# Changing a minibinder against an ESX-1 secretion-associated protein

The target is an ESX-1 secretion-associated protein from Micromonosporaceae.

Target sequence: MGNPTGDQVKAAIEGLRTDASTWSTMSLQLTGAHGVAQRLTLGTFEFSGLAHAAGTDETYEQIRQKMADLLDQASLTFDAIGDAIRKAADDYERDEDNTVHRMQNVY

Starting binder: MSKSSKTKASKKEKEFAALVLSKAIRFLERAAEIFANDDPEFAEELRKQVELFKISKKFVEALI

Backbone model:
């Protein structure tokens, strides 16, 4: 008693696949944001030589590069989460197919 | 090409990056809550990433 119906199982699998797509979409958006972060570079005419001698441009560049690295790493992580959820959905669907197939073969 | 974009991101691109950072923070916070009991070490790693993303968001917003 309390076992999910075939319709409830199908809905759960589709829910997992929707979730996986959402994470994959965020991964693509993070890739776009990474590209923006790489183009937050300073031009030579934007900082004076005095600001350069004081090291302000080097501190800015360190922060920018760290942010770009975080965005790239997060893009990979979100894609992996999406893949893991998608694999879970595929495994669940396969287990249900094997259960139905095994029941048919018994009879 | 004389109109190269590789020297600067546009205001729209900076706004896009800030929006993506805001959305990613929400996703990471949700994931940290989901894993809090099942994988507390991973959840703590996600919370650390949230803090770094908040700093990154402030950095981008200051440049808009």
């Amino acid at each position: 008693m309390g076992n999910p119906t075939g319709d409830q199982v199908k809905a759960a699998i589709e829910g997992l696949r929707t979730d996986a797509s959402t994470w994959s979409t965020m991964s693509l958006q993070l890739t776009g944001a990474h590209g923006v972060a790489q183009r937050l570079t300073l031009g030579t005419f934007e900082f004076s030589g005095l600001a350069h001698a004081a090291g302000t441009d080097e501190t800015y560049e360190q922060i920018r590069q760290k942010m770009a690295d975080l965005l790239d790493q997060a893009s990979l992580t979100f894609d992996a989460i999406g893949d893991a959820i998608r694999k879970a959905a595929d495994d669940y669907e396969r287990d249900e197919d094997n259960t139905v197939h095994r029941m048919q073969n018994v009879y | 090409m004389s109109k190269s974009s590789k020297t600067k991101a546009s205001k729209k691109e900076k706004e896009f990056a800030a929006l993506v950072l805001s959305k990613a923070i929400r996703f990471l916070e949700r994931a940290a809550e989901i894993f809090a009991n099942d994988d507390p070490e991973f959840a703590e790693e996600l919370r650390k990433q949230v803090e770094l993303f908040k700093i990154s968001k402030k950095f981008v917003e200051a440049l808009i």

All structures and binding outcomes here are computed predictions rather than measurements.

## Step 1: Ala9→Tyr + Ser56→Ala

Problem: The binder's loop residue Ala9 touches the target's Arg39 and forms a backbone hydrogen bond with it, while Ser56, in helix 2, meets the target's Met67. How does changing both affect binding?

Solution: Predicted affinity is far lower, and no reliable bound arrangement emerges. Tyrosine may crowd the loop, but either change could be responsible.

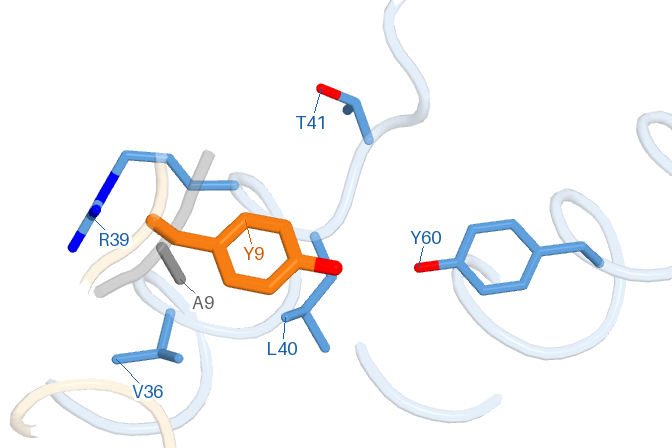
Ala9→Tyr, overlaid on the earlier pose near target Val36, Arg39 and Leu40, with the old side chain gray, the new one orange and target residues blue. In every panel, a dashed line is a polar contact in that particular model; the description keeps to bonds found in a majority of the models.

## Step 2: Ala17→Gln

Problem: Ala17, in the binder's helix 1, rests against the target's Val36. What does a longer, polar side chain do here?

Solution: It is expected to reduce affinity sharply, and the binder's placement becomes uncertain. Glutamine probably needs more room than this nonpolar spot offers.

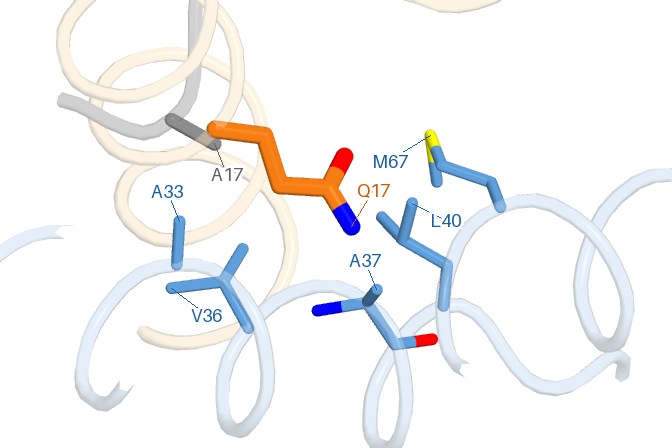
Ala17→Gln, overlaid on the earlier pose near target Ala33, Val36 and Leu40.

## Step 3: Leu28→Val

Problem: Leu28 of binder helix 1 contacts the target's Phe78. How does the shorter valine compare?

Solution: Predicted affinity is lower. Valine still reaches Phe78, but the binder's Phe27 no longer does. Binder Ala17 and Phe42 gain contacts with target Ala33 and Ile81, apparently too little to offset looser packing around Phe78.

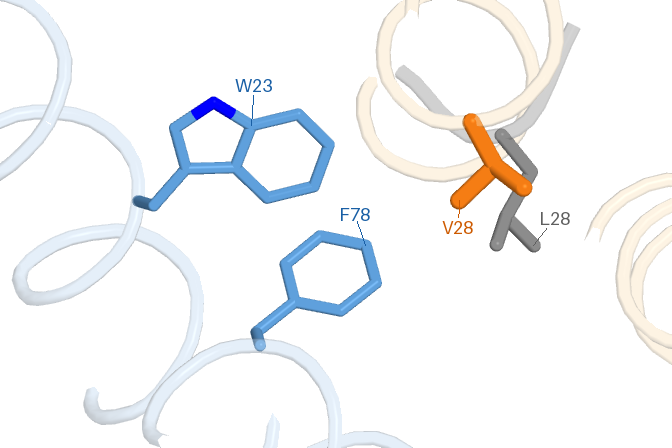
Leu28→Val with target Trp23 and Phe78.

## Step 4: Phe16→Trp + Ala24→Ser

Problem: In binder helix 1, Phe16 lies over the target's Gln29 and Gly32, and Ala24 grazes its Met26, Leu30 and Phe78. What follows from changing both?

Solution: The pair is expected to enhance affinity and becomes the baseline, the best design so far. Trp16 adds contacts with target Ala33 and Val36, while Ser24 remains peripheral. The broader ring plausibly covers the surface left open by small target residues, though neither change is tested alone.

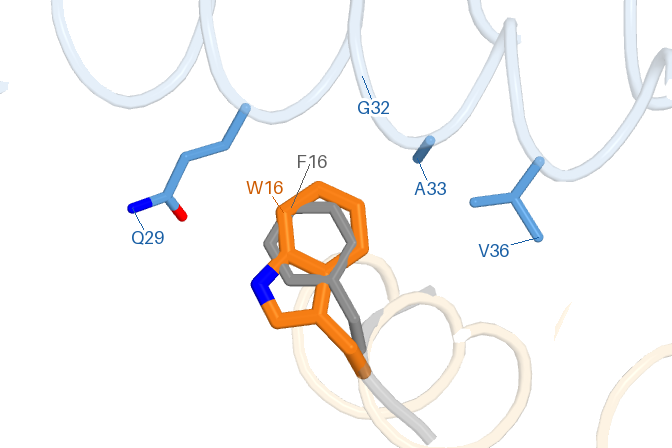
Phe16→Trp with target Gln29, Gly32, Ala33 and Val36.

## Step 5: Trp16→Ala + Lys23→Val

Problem: The binder's Trp16 spans the target helix from Gln29 to Val36, and its Lys23 leans on target Met26. What happens when both shrink?

Solution: Predicted affinity falls steeply. Neither replacement holds a lasting contact, and the binder shifts, separating its Glu13, Val20 and Phe27 from target Val36, Ala33 and Met26, respectively. Both side chains seem too short to reach.

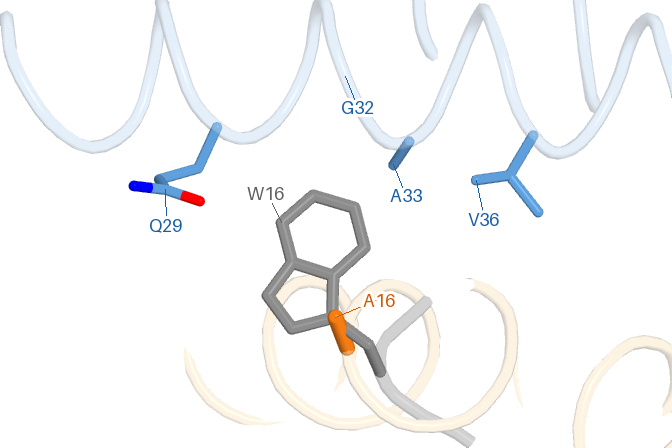
Trp16→Ala with target Gln29, Gly32, Ala33 and Val36.

## Step 6: Leu21→Arg

Problem: Leu21, in binder helix 1, only brushes the target's Leu71. What is the effect of arginine?

Solution: Predicted affinity is much lower, with no dependable pose. A charge facing nonpolar surface is probably costly, however light the original contact.

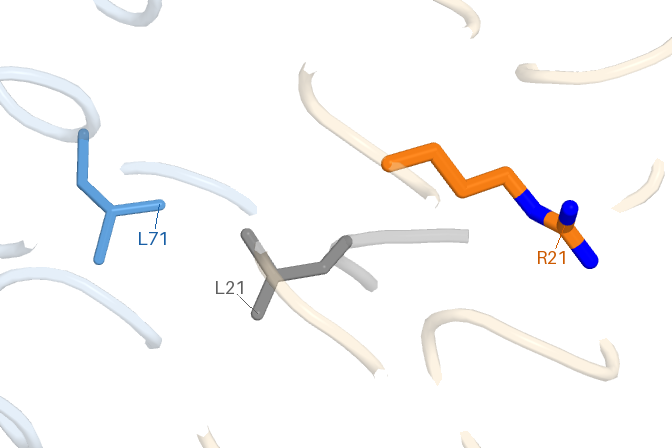
Leu21→Arg with target Leu71.

## Step 7: Ala9→Asp + Lys23→Gln

Problem: The binder's Ala9 adjoins target Arg39, and its Lys23 adjoins target Met26. How do an acid and an amide fare?

Solution: Together they are expected to reduce affinity greatly. The binding geometry is unresolved, so nothing supports a salt bridge between Asp9 and Arg39, and the cause remains unclear.

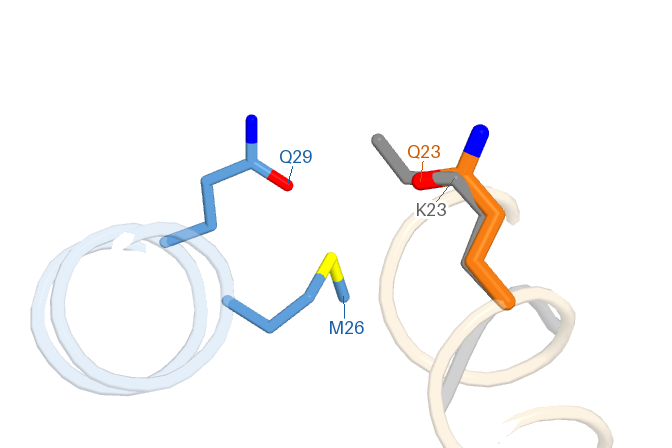
Lys23→Gln with target Met26 and Gln29.

## Step 8: Ser24→Met + Gln49→Met

Problem: The binder's Ser24 skims target Met26, Leu30 and Phe78, while Gln49, in helix 2, skims target Ala74 and Thr77. What do methionines bring?

Solution: They bring far lower predicted affinity. Met24 presses against target Met26, Gln29, Leu30 and Phe78, and Met49 against Ala74, but binder Val20 loses target Leu30. Added bulk may displace existing packing.

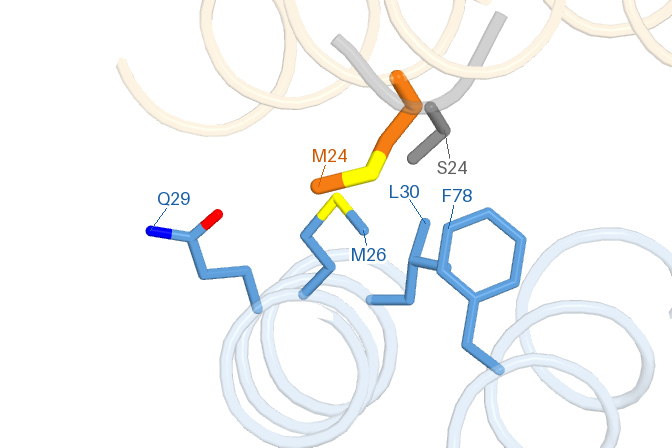
Ser24→Met with target Met26, Gln29, Leu30 and Phe78.

## Step 9: Ser24→Phe

Problem: The binder's Ser24 sits just off target Met26, Leu30 and Phe78. How does an aromatic ring fare there?

Solution: Predicted affinity drops heavily, and no convincing complex forms. This lone change suggests that the gap cannot hold a large side chain, even a nonpolar one.

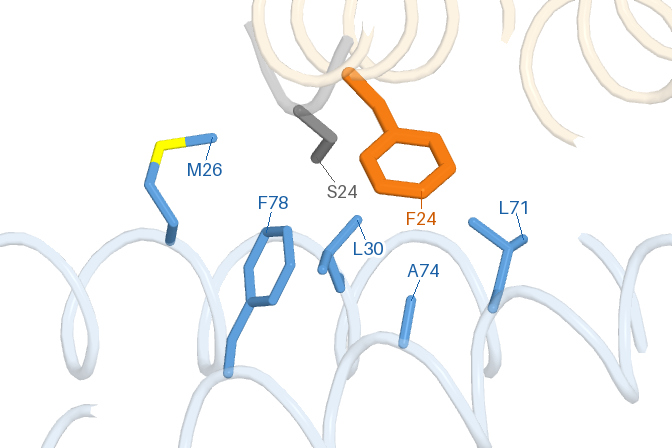
Ser24→Phe with target Met26, Leu30, Leu71, Ala74 and Phe78.

## Step 10: Val20→Gly + Leu52→Thr

Problem: Val20 of binder helix 1 nestles against target Gln29, Leu30 and Ala33, and Leu52 of helix 2 meets target Leu70. What does trimming both do?

Solution: It is expected to reduce affinity severely, leaving the pose in doubt. Both helices give up hydrophobic surface, and glycine may also loosen helix 1.

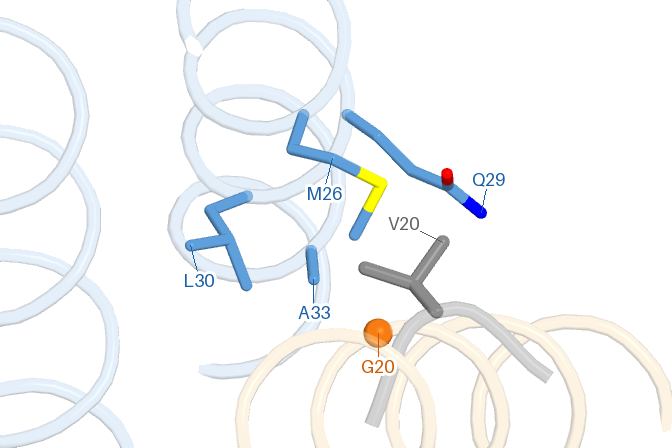
Val20→Gly with target Met26, Gln29, Leu30 and Ala33.

## Step 11: Ser24→Met + Leu46→Phe

Problem: The binder's Ser24 lightly touches target Met26, Leu30 and Phe78, as Leu46, in helix 2, does target Thr77. What if both grow?

Solution: Predicted affinity is far lower, without a trustworthy pose. Crowding at position 24 would fit steps 8 and 9, though Phe46 may contribute.

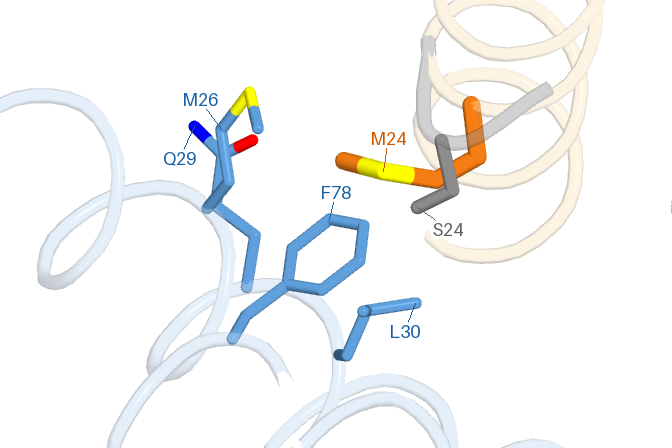
Ser24→Met with target Met26, Gln29, Leu30 and Phe78.

## Step 12: Ala31→Gly

Problem: Ala31, in binder helix 1, abuts the target's Trp23. What comes of removing its methyl group?

Solution: Predicted affinity is higher, and Gly31 joins Trp16 and Ser24 in the baseline. Glycine only grazes Trp23, while binder Ser24 now settles against target Phe78. Although glycine usually destabilizes helices, the freed space may let this one sit closer.

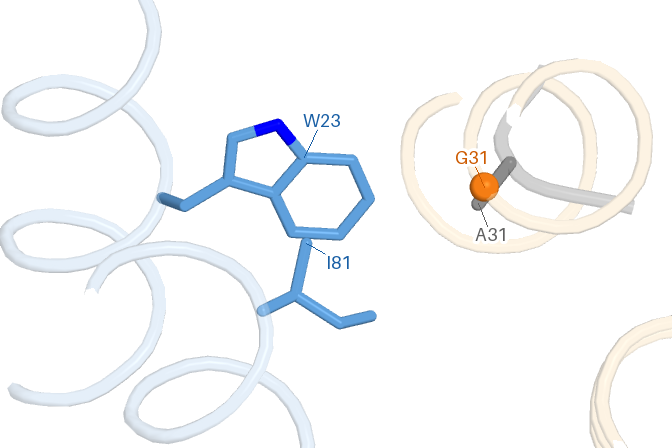
Ala31→Gly with target Trp23 and Ile81.

## Step 13: Ala9→Pro + Phe27→Met

Problem: The binder's Ala9 touches target Arg39, and Phe27, in helix 1, lies among target Thr22, Trp23, Met26 and Phe78. How do proline and methionine compare?

Solution: Predicted affinity is about the same, so the baseline stands. Met27 keeps phenylalanine's partners, Pro9 adds target Val36 and Leu40, and binder Thr7 gains a backbone hydrogen bond to Arg39. However, binder Glu13 loses Val36, and Lys23 loses the baseline's hydrogen bond to target Gln29. Gains and losses may cancel.

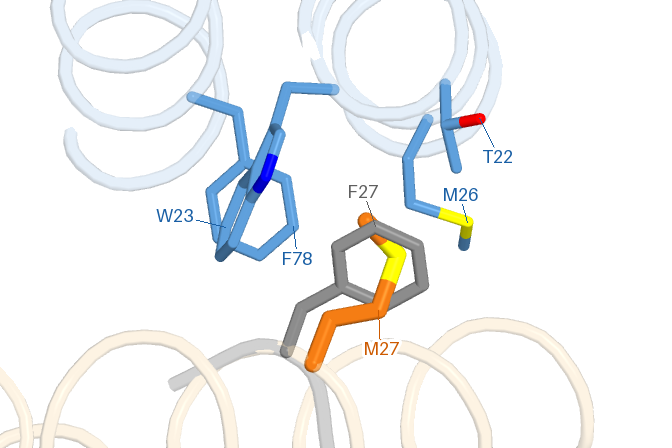
Phe27→Met with target Thr22, Trp23, Met26 and Phe78.

## Step 14: Phe59→Val

Problem: Phe59, in binder helix 2, contacts target Tyr60, Ile63, Arg64 and Met67. What does valine do in its place?

Solution: Predicted affinity is essentially unchanged, and the baseline keeps Phe59. Valine makes only faint contact with Ile63 and Met67, so the ring apparently contributes less than its contacts suggest.

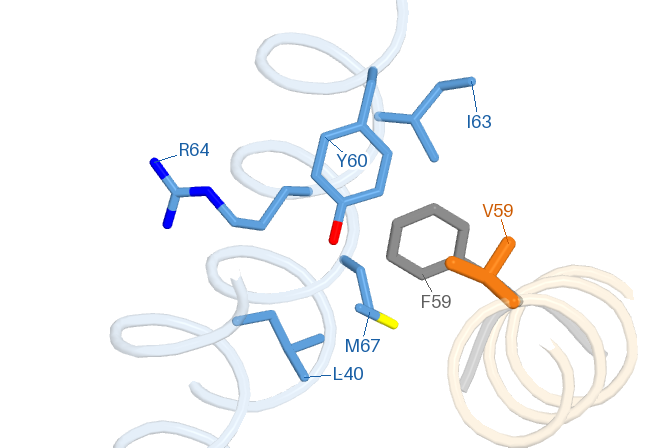
Phe59→Val with target Tyr60, Ile63, Arg64 and Met67.

## Step 15: Leu21→Trp + Lys23→Asn

Problem: The binder's Leu21 brushes target Leu71, while Lys23 touches target Met26 and hydrogen-bonds to Gln29. What results from changing both?

Solution: The pair is expected to reduce affinity substantially. Trp21 reaches target Met67, Leu70 and Leu71, and Asn23 keeps Met26 but loses the hydrogen bond. In binder helix 2, Leu46 gains target Ile81 and Gln49 hydrogen-bonds to Thr77, yet Phe53, Ser56 and Phe59 lose target Leu30, Met67 and Tyr60, respectively. Tryptophan may wedge that helix aside.

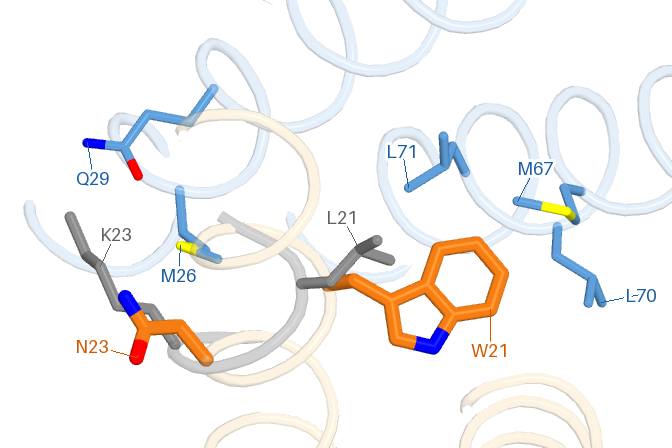
Leu21→Trp + Lys23→Asn with target Met26, Gln29, Met67, Leu70 and Leu71.

## Step 16: Phe27→Met + Gln49→Phe

Problem: The binder's Phe27 contacts target Thr22, Trp23, Met26 and Phe78, and Gln49 skims target Leu70, Ala74 and Thr77. How does this combination fare?

Solution: Predicted affinity is lower. Met27 retains those partners and Phe49 rests on Leu70 and Ala74, but binder Lys23 loses its hydrogen bond to target Gln29, and Ser24 parts from Phe78. Step 13 casts suspicion on Phe49, although Pro9 could have masked a cost of Met27 there.

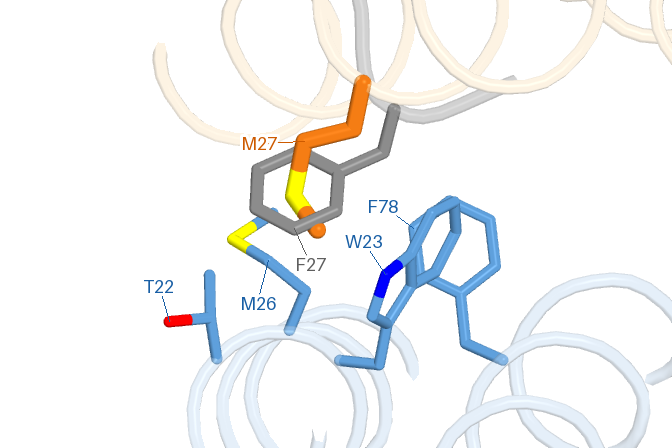
Phe27→Met with target Thr22, Trp23, Met26 and Phe78.

## The final design

The best design carries Phe16→Trp + Ala24→Ser + Ala31→Gly. Its interface is confidently modelled, and its predicted affinity is far higher than the starting binder's.

Final binder: MSKSSKTKASKKEKEWAALVLSKSIRFLERGAEIFANDDPEFAEELRKQVELFKISKKFVEALI

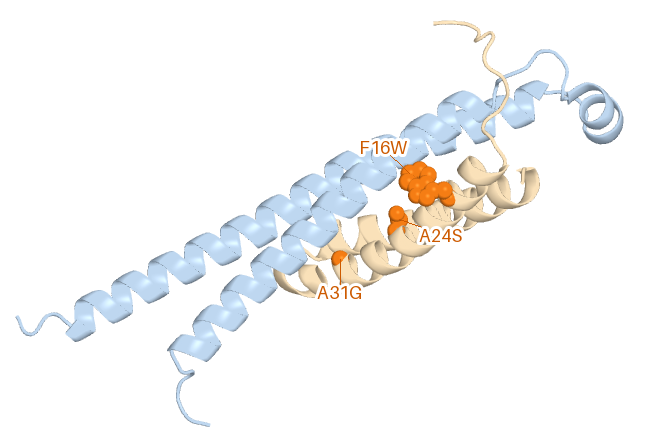
The final complex, with the target pale blue, the binder pale orange and side chains that differ from the start as orange spheres.

## What this target wants from a binder

The predictions favor closely fitted, mostly hydrophobic packing, led by binder helix 1. They favor a broad aromatic at position 16 over target Gly32 and Ala33, leucine over valine at 28 against target Phe78, and small residues at 17, 24 and 31. Leu21 suits the nonpolar surface near target Leu71. Val20, Lys23 and Leu52 appear worth keeping, though each is only changed alongside another residue.

In the final model, binder Phe27 sits against target Trp23 and Phe78, and Phe53 against Leu30, Leu70, Leu71 and Ala74. Binder Glu13 and Arg30 form flanking salt bridges with target Arg39 and Asp19. Position 59 tolerates valine, and 27 may tolerate methionine.

The predictions disfavor glutamine at 17, arginine at 21, bulk at 24, and added contacts that come at the expense of neighboring ones.